Mutating a minibinder against the copper chaperone CopZ

Target, CopZ from Bacilli (possibly only part of the full protein): MISKYNLYGMTCAVCATTIEKKIHELDGVYFAKVNLTTEVLKLEYDEGVLSNHTVITAIQDIGYDAEIRKKTEIKVFGISGMNCSGCATKVRNALEAEPTVSVKIVDLARGTVTFDADSKLTLTFLNQLLKNTKYTVTRDISI

Starting binder, 86 residues: SIDKIIDNTANFIIKIIKKEAKKYIKKNKETKRIKKSVKKLEKEIKRMAKKIKRKAKKAGPSGLDYVYTNLTALALIAEKKLDDIL

Computed backbone of the complex, before any changes:
């Protein structure tokens, strides 16, 4: 399984190496790499052996902090009401008012919106974001 | 045929993924891990292509729009999963 963690408290390259060494001491780690510039730990591990809590605790034990990055999925929805040249921008702006939603594509011609979003993204939630607009998400057409 | 379009697109995505992985291996020396993970991703892309074929038949007149929309989504999924590997 691959997970990414945001890291806090890193000030130099030695910090990255220290975190990598600590994480490699944990059972179930196949691969660990810290990117100092982005402050992200990329971890490949056995999810039956190693938990997210154990990873975060290990990083905290050596004086840093970490939080797991949320997993997101590509999701595709049908949307109605897009009948104007400015509709794509209005739809994107309305949906991305929610910071957990990332709109990848608004397809005006096909009447679809593609997201990189939390797996719990639902029609009800999306239509609440659009409630003061003429746009309506009609169905989930994701793979 | 629509099935052939789907298969050709999936194979093209797989070709691009293998090309990008090869560039990364040349830089990084993690050859075994990356090759194994790319092979798993190839199988997953083929599985998703098969699912697109099945759902496109159920979509009726909208089947072609469903295909193009979800082939674009397939490419995005593949890119995202490759980023996780590399």
């Amino acid at each position: 399984m691959i997970s990414k963690y945001n890291l806090y408290g890193m000030t130099c390259a030695v910090c990255a190496t220290t975190i990598e060494k600590k994480i490699h001491e944990l059972d179930g780690v196949y691969f660990a790499k810290v990117n100092l510039t982005t402050e992200v730990l990329k971890l490949e591990y056995d999810e039956g052996v190693l938990s997210n809590h154990t990873v975060i605790t290990a990083i905290q034990d050596i004086g840093y902090d970490a939080e797991i990055r949320k997993k997101t999925e590509i999701k595709v929805f049908g949307i109605s009401g897009m009948n104007c040249s400015g509709c794509a921008t209005k739809v994107r702006n309305a949906l991305e008012a929610e910071p957990t939603v990332s709109v990848k594509i608004v397809d005006l011609a096909r009447g679809t919106v593609t997201f990189d979003a939390d797996s719990k993204l639902t029609l009800t939630f999306l239509n609440q974001l659009l409630k003061n607009t003429k746009y309506t998400v009609t169905r989930d057409i994701s793979i | 045929s629509i099935d052939k379009i789907i298969d050709n697109t999936a194979n093209f995505i797989i070709k691009i993924i293998k090309k990008e992985a090869k560039k990364y291996i040349k830089k990084n020396k993690e050859t075994k891990r990356i090759k194994k993970s790319v092979k798993k991703l190839e199988k997953e892309i083929k599985r998703m292509a098969k699912k697109i074929k099945r759902k496109a038949k159920k979509a009726g007149p909208s089947g072609l729009d469903y295909v193009y929309t979800n082939l674009t989504a397939l490419a995005l999924i593949a890119e995202k999963k490759l980023d996780d590997i590399l």

The site lay mainly on the target's strands and C-terminal tail. It offered hydrophobic side chains, including Phe31, Ile74, Ile141 and Ile143, among charged ones such as Lys4, Glu44, Arg110 and Asp116. The binder met it chiefly with its second and third helices. All structures and effects on binding described here were computed, and none was measured. Each variant was made from the working design, the best so far, and compared with it.

1. In a word, the prediction for L74M+K80Q was worse. On helix 3, binder Lys80 had packed against and hydrogen-bonded to target Thr72 while forming a salt bridge with Asp116. Glutamine hydrogen-bonded to both but gave up the packing and the charge pair. Binder residue 74 only grazed target Ile143 before and after. The lost lysine was the likelier cause, though it was not isolated.

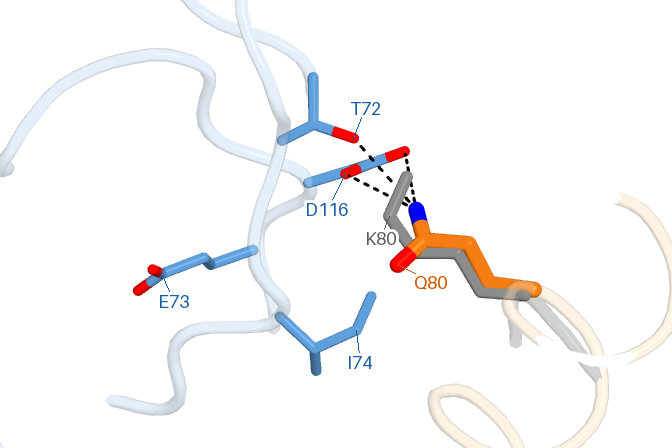
K80Q beside target Thr72, Glu73, Ile74 and Asp116, with the old side chain gray, the new one orange and target residues blue. Each close-up shows one of several predicted models, with close polar atoms joined by dashes; some don't hold up in repeat predictions, and the text doesn't count them.

2. Following D83E, the binder was expected to bind about as tightly as before. Near the end of helix 3, the longer acid lost the salt bridge to target Lys4 but kept its backbone hydrogen bond to target Lys42. That salt bridge seemed dispensable, perhaps because binder Asp84 also paired with Lys4. The mutation was not retained.

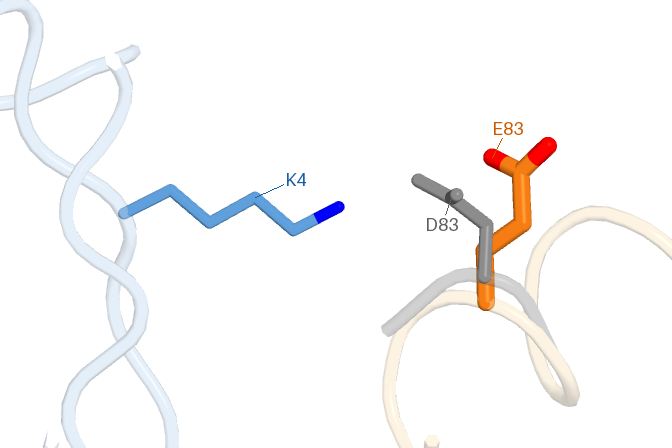
D83E beside target Lys4.

3. Against the working design, E30D+N70Q was predicted to make a better binder. Binder loop residue 30 packed against target Phe31 with either acid. On helix 3, Asn70 had hydrogen-bonded to the backbone of target Ile141 and Ile143 and packed against the latter, whereas Gln70 kept only the bond to Ile141. The contacts did not explain the gain, and neither mutation could be credited alone. Both entered the working design.

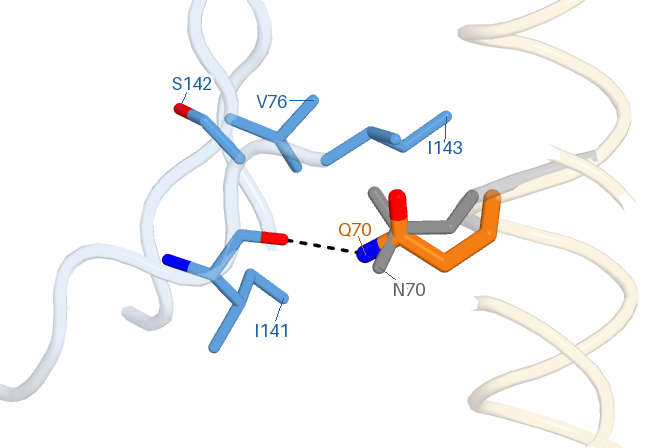
N70Q with target Val76, Ile141, Ser142 and Ile143.

4. The predicted consequence of T72W was weakened binding. Binder Thr72, on helix 3, had hardly reached target Ile105. Tryptophan packed against target Arg110 and Thr112, and new contacts appeared elsewhere, but binder Asp65 and Tyr68 both lost Arg110, including the Asp65 salt bridge. The large ring apparently displaced interactions worth more than those it added.

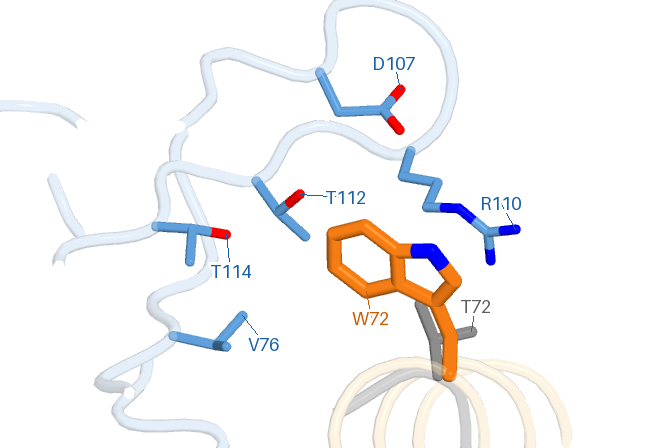
T72W near target Asp107, Arg110, Thr112 and Thr114, with the earlier binder laid onto the new pose.

5. Once R33M+M48W+A73G was in the sequence, predicted affinity was far lower, and no reliable pose emerged. On helix 2, Arg33 had packed against target Phe31 and formed a salt bridge with Glu44, while Met48 had packed against target Ile143. Ala73, on helix 3, had skimmed target Ile74 and Val76. A lost charge, an oversized ring or a helix-loosening glycine could each have contributed.

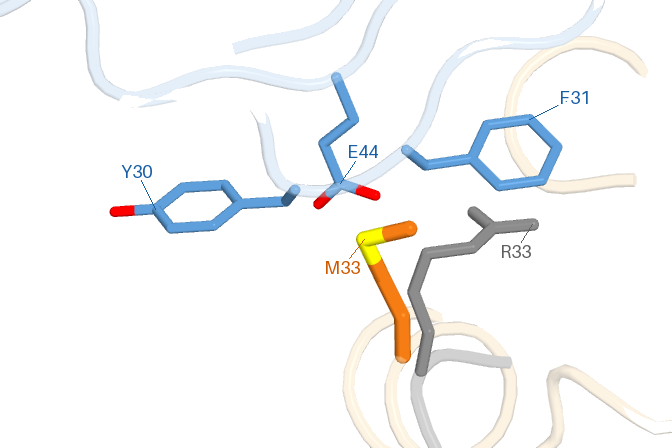
R33M near target Tyr30, Phe31 and Glu44, with the variant laid onto the earlier design's pose.

6. With A59E, the modelled hold on the target was essentially unchanged. Ala59, on helix 2, had no consistent partner, and glutamate formed a salt bridge with target Arg139. Binder Gln70 and Ile77 gained packing against target Ile143, while Lys51 lost it. The new charge pair may have done little more than repay the cost of shedding water, and the mutation was set aside.

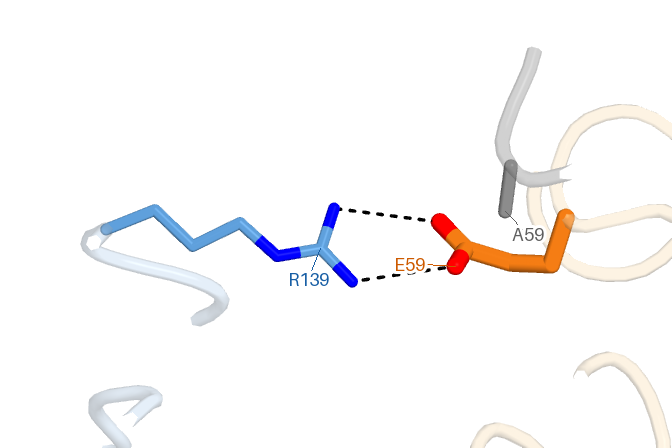
A59E beside target Arg139.

7. The prediction for L86E came down to one word, neutral. The binder's terminal residue hydrogen-bonded to target Lys42 through its backbone, which either amino acid could supply. Glutamate formed no salt bridge with the lysine, and the working design kept leucine.

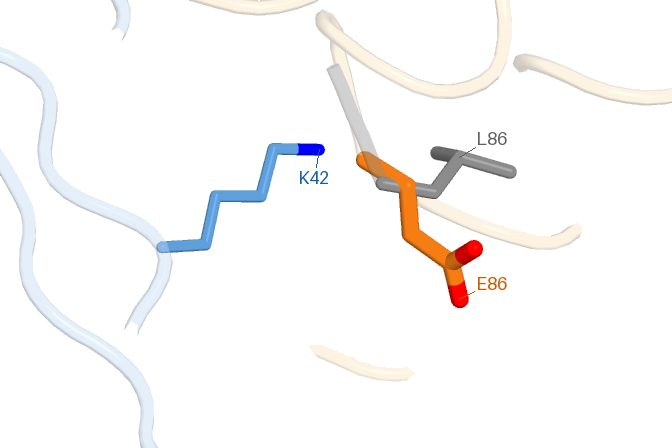
L86E beside target Lys42.

8. Following L76K+K80P+L86M, the binder was expected to bind far less tightly, and it could not be placed with confidence. Binder Leu76 had packed against target Ile74, Lys80 had engaged Thr72 and Asp116, and Leu86 had made the backbone bond to Lys42. The variant put a charge at a hydrophobic contact and a proline, which lacks a backbone amide hydrogen, within helix 3. Either could have been damaging, but their effects were not separated.

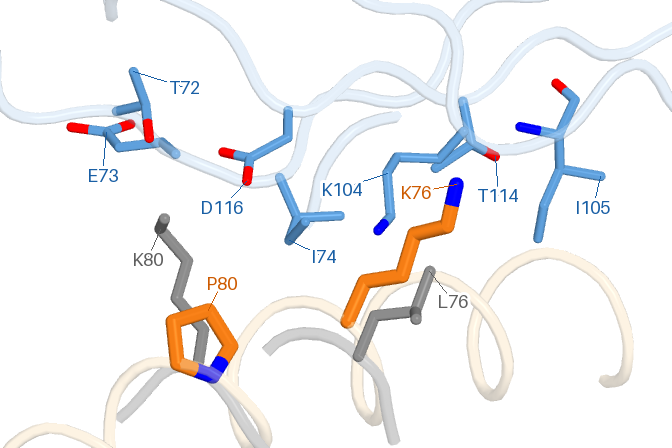
K80P and L76K near target Thr72, Ile74, Lys104 and Asp116, with the variant laid onto the earlier design's pose.

9. D65W was predicted to leave a poorer binder than the working design. Asp65, early in helix 3, had packed against target Arg110 and formed a salt bridge with it. Tryptophan hydrogen-bonded to that residue's backbone and packed against target Arg110, Thr112 and Ile141. Further along the helix, packing against target Ile143 grew, and binder Lys80 shifted its packing from target Thr72 to Ile74. The added surface apparently could not replace the charge pair.

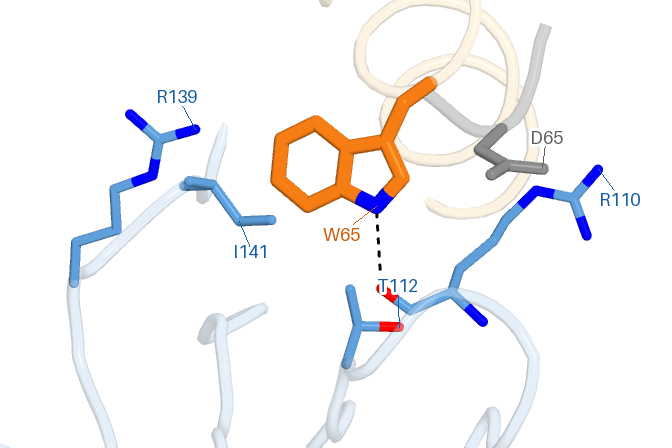
D65W with target Arg110, Thr112, Arg139 and Ile141.

10. The computed consequence of D65W+K80S was greatly weakened binding. Binder Trp65 now lay against target Thr112, Arg139 and Ile141, away from Arg110, and binder Thr69 lost its packing on Thr112. The short Ser80 scarcely reached target Thr72 and made no link to Asp116. New contacts with target Ile143 did not compensate. Since D65W alone had cost less, the comparison suggested that Lys80 mattered in its own right.

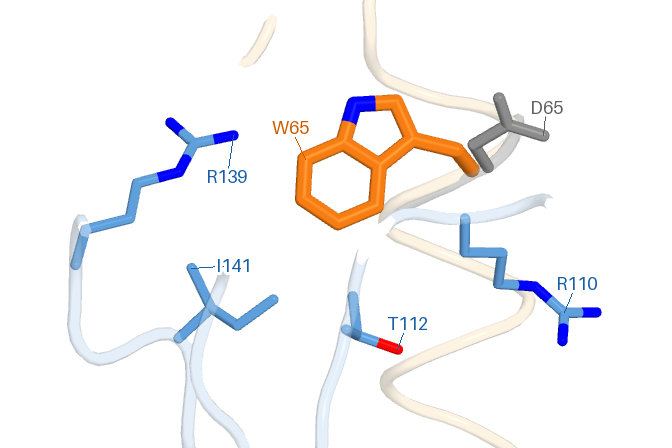
D65W in the double variant, with target Arg110, Thr112, Arg139 and Ile141.

11. With L74I in the sequence, computed affinity stayed about the same. On helix 3, isoleucine packed against target Ile143, which leucine had only brushed. Binder Gln70 also gained that contact, while Lys51 lost it. The swap seemed merely to redistribute packing around the target's tail, and it was not kept.

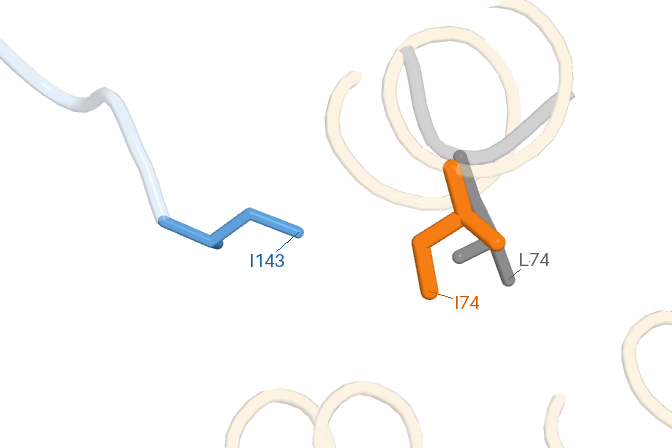
L74I beside target Ile143.

12. With S37H, the predicted hold on the target tightened. Ser37, on helix 2, had made no lasting contact. Histidine packed against and hydrogen-bonded to target Glu44, already the partner of binder Arg33 one turn away, and binder Lys80 gained packing against target Ile74. The longer polar side chain probably helped by reaching the acid without displacing an existing interaction. It joined the working design.

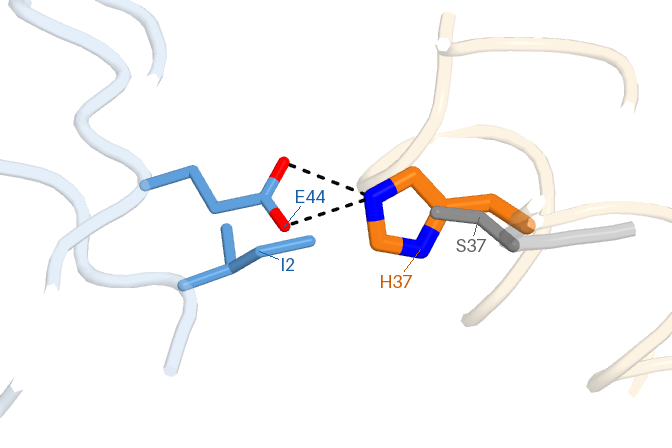
S37H with target Ile2 and Glu44.

13. In a word, I5M+K55R+A59E was predicted to be better. Residue 5, on helix 1, had no steady contact before or after. On helix 2, Arg55 hydrogen-bonded to the backbone of target Ser142, which Lys55 had by then only grazed, and Glu59 again paired with target Arg139. Binder Tyr66 gained packing against target Ile141, as did Ala73 and Ile77 against Ile143. A59E alone had been neutral in an earlier background, so the gain may have come from its companions or from the combination. All three were carried forward.

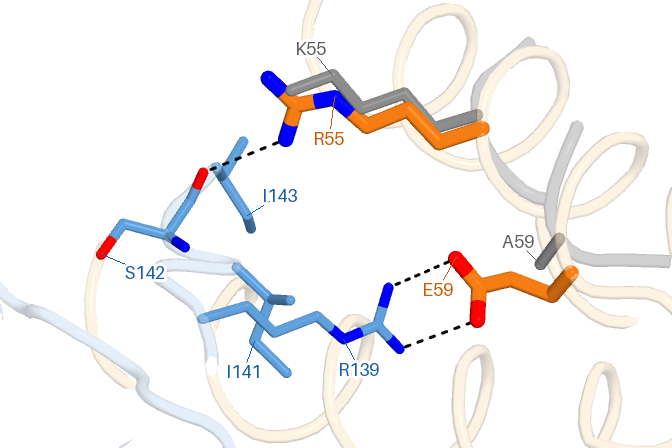
K55R and A59E with target Arg139, Ile141, Ser142 and Ile143.

14. Following M48Q+Y68K+D83N, the binder was expected to bind less tightly. Binder Gln48 still packed against target Ile143, though with a more polar side chain. Lys68, like the tyrosine before it, lay against target Arg110, but it brought a like charge close. Asn83 kept the backbone bond to target Lys42 and lost the Lys4 salt bridge, a loss tolerated in variant 2. Binder Arg55 also lost its bond to target Ser142. Repulsion was a plausible cause, but was not tested alone.

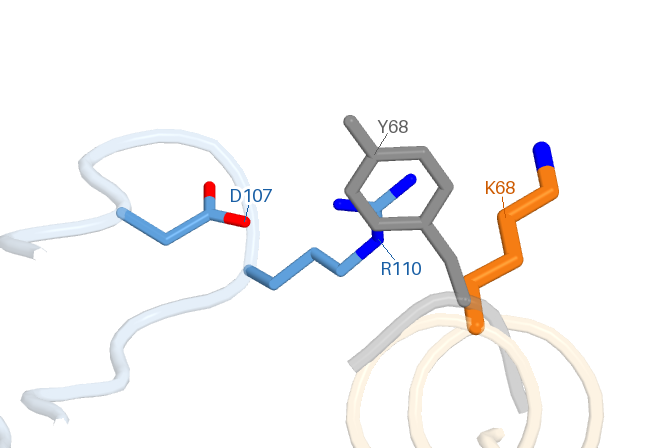
Y68K with target Asp107 and Arg110.

15. Against the working design, D30N was predicted to leave binding much the same. The neutral amide packed against target Phe31 as the acid had, suggesting that this binder loop position did not need a charge. Binder Leu86 lost its backbone bond to target Lys42 at no evident cost. Aspartate was retained.

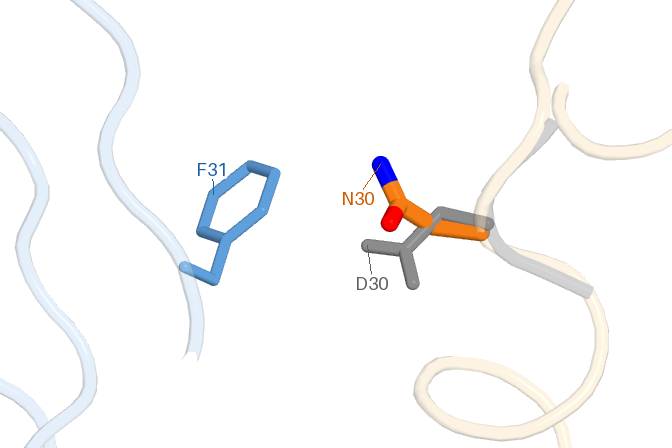
D30N beside target Phe31.

16. The predicted consequence of R55L+T69Y+L86E was much weaker binding. Binder Leu55 could not make the arginine's hydrogen bond to target Ser142, and Glu86 hardly met target Lys42. On helix 3, Tyr69 kept the threonine's packing against target Thr112 and added Ile141. However, binder Asp65 stopped packing against target Arg110, and Ala73 and Ile77 left target Ile143, although Lys51 and Gln70 gained hydrogen bonds to its backbone. This variant could not apportion the loss among its mutations.

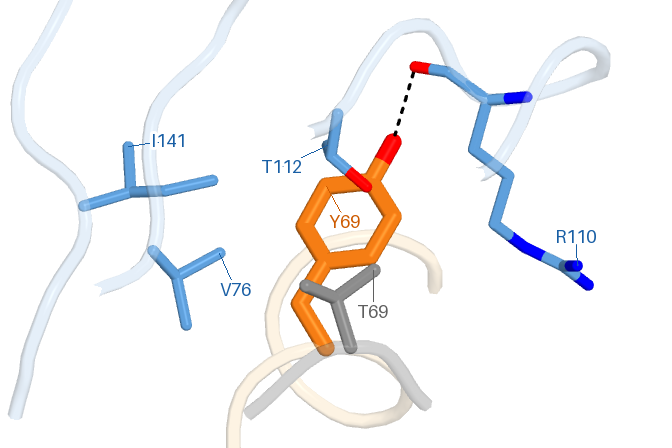
T69Y in the triple variant, with target Val76, Arg110, Thr112 and Ile141.

17. Once T69Y alone was in the sequence, predicted affinity was far lower. The ring packed against target Arg110, Thr112 and Ile141, but binder Asp65 lost both its packing and its salt bridge with Arg110, and Tyr66 lost Ile141. Extra packing against target Ile143 did not make up for this. Tyrosine was thus sufficient for a large loss, probably because its bulk crowded neighbouring contacts in both variants that carried it.

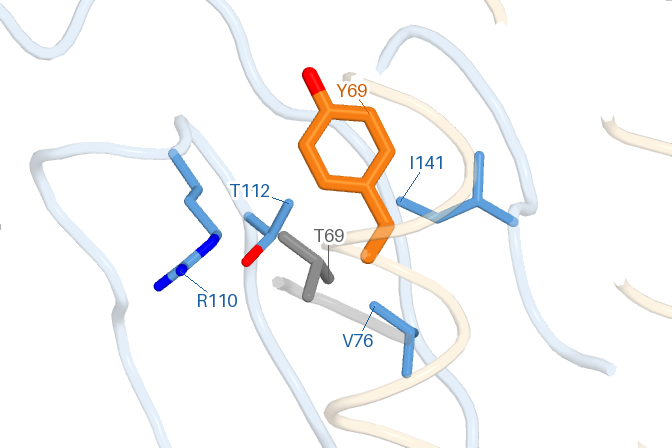
T69Y alone, with target Val76, Arg110, Thr112 and Ile141.

The best design was variant 13, which carried I5M+E30D+S37H+K55R+A59E+N70Q. It was predicted to bind far better than the starting design, with a confidently modelled interface.

Final binder: SIDKMIDNTANFIIKIIKKEAKKYIKKNKDTKRIKKHVKKLEKEIKRMAKKIKRRAKKEGPSGLDYVYTQLTALALIAEKKLDDIL

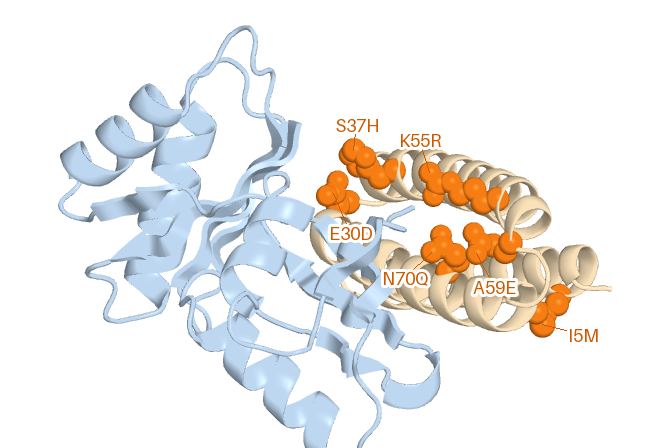
The final complex, with the target pale blue, the binder pale orange and side chains that differ from the start as orange spheres.

The predictions favored a binder that combined hydrophobic packing with well-placed polar partners. Binder Leu76 and Ile77 covered target Ile74, while Met48, Ile52, Ala73 and Ile77 gathered around target Ile143, and Tyr66 met Ile141. The clearest polar preferences were an acid at binder position 65 for target Arg110, a lysine at 80 for target Thr72 and Asp116, and a histidine at 37, beside Arg33, for target Glu44. Binder Arg55, Glu59 and Gln70 engaged the target's Ser142 backbone, Arg139 side chain and Ile141 backbone, respectively, although each was adopted as part of a group. Binder positions 30, 74, 83 and 86 tolerated the single substitutions tried.

The predictions disfavored large aromatic side chains at binder positions 65, 69 and 72, where new packing came at the expense of existing contacts with target Arg110. With less certainty, since these changes came only in combinations, they also argued against a positive charge beside that arginine, a charge against target Ile74, and proline or glycine within helix 3.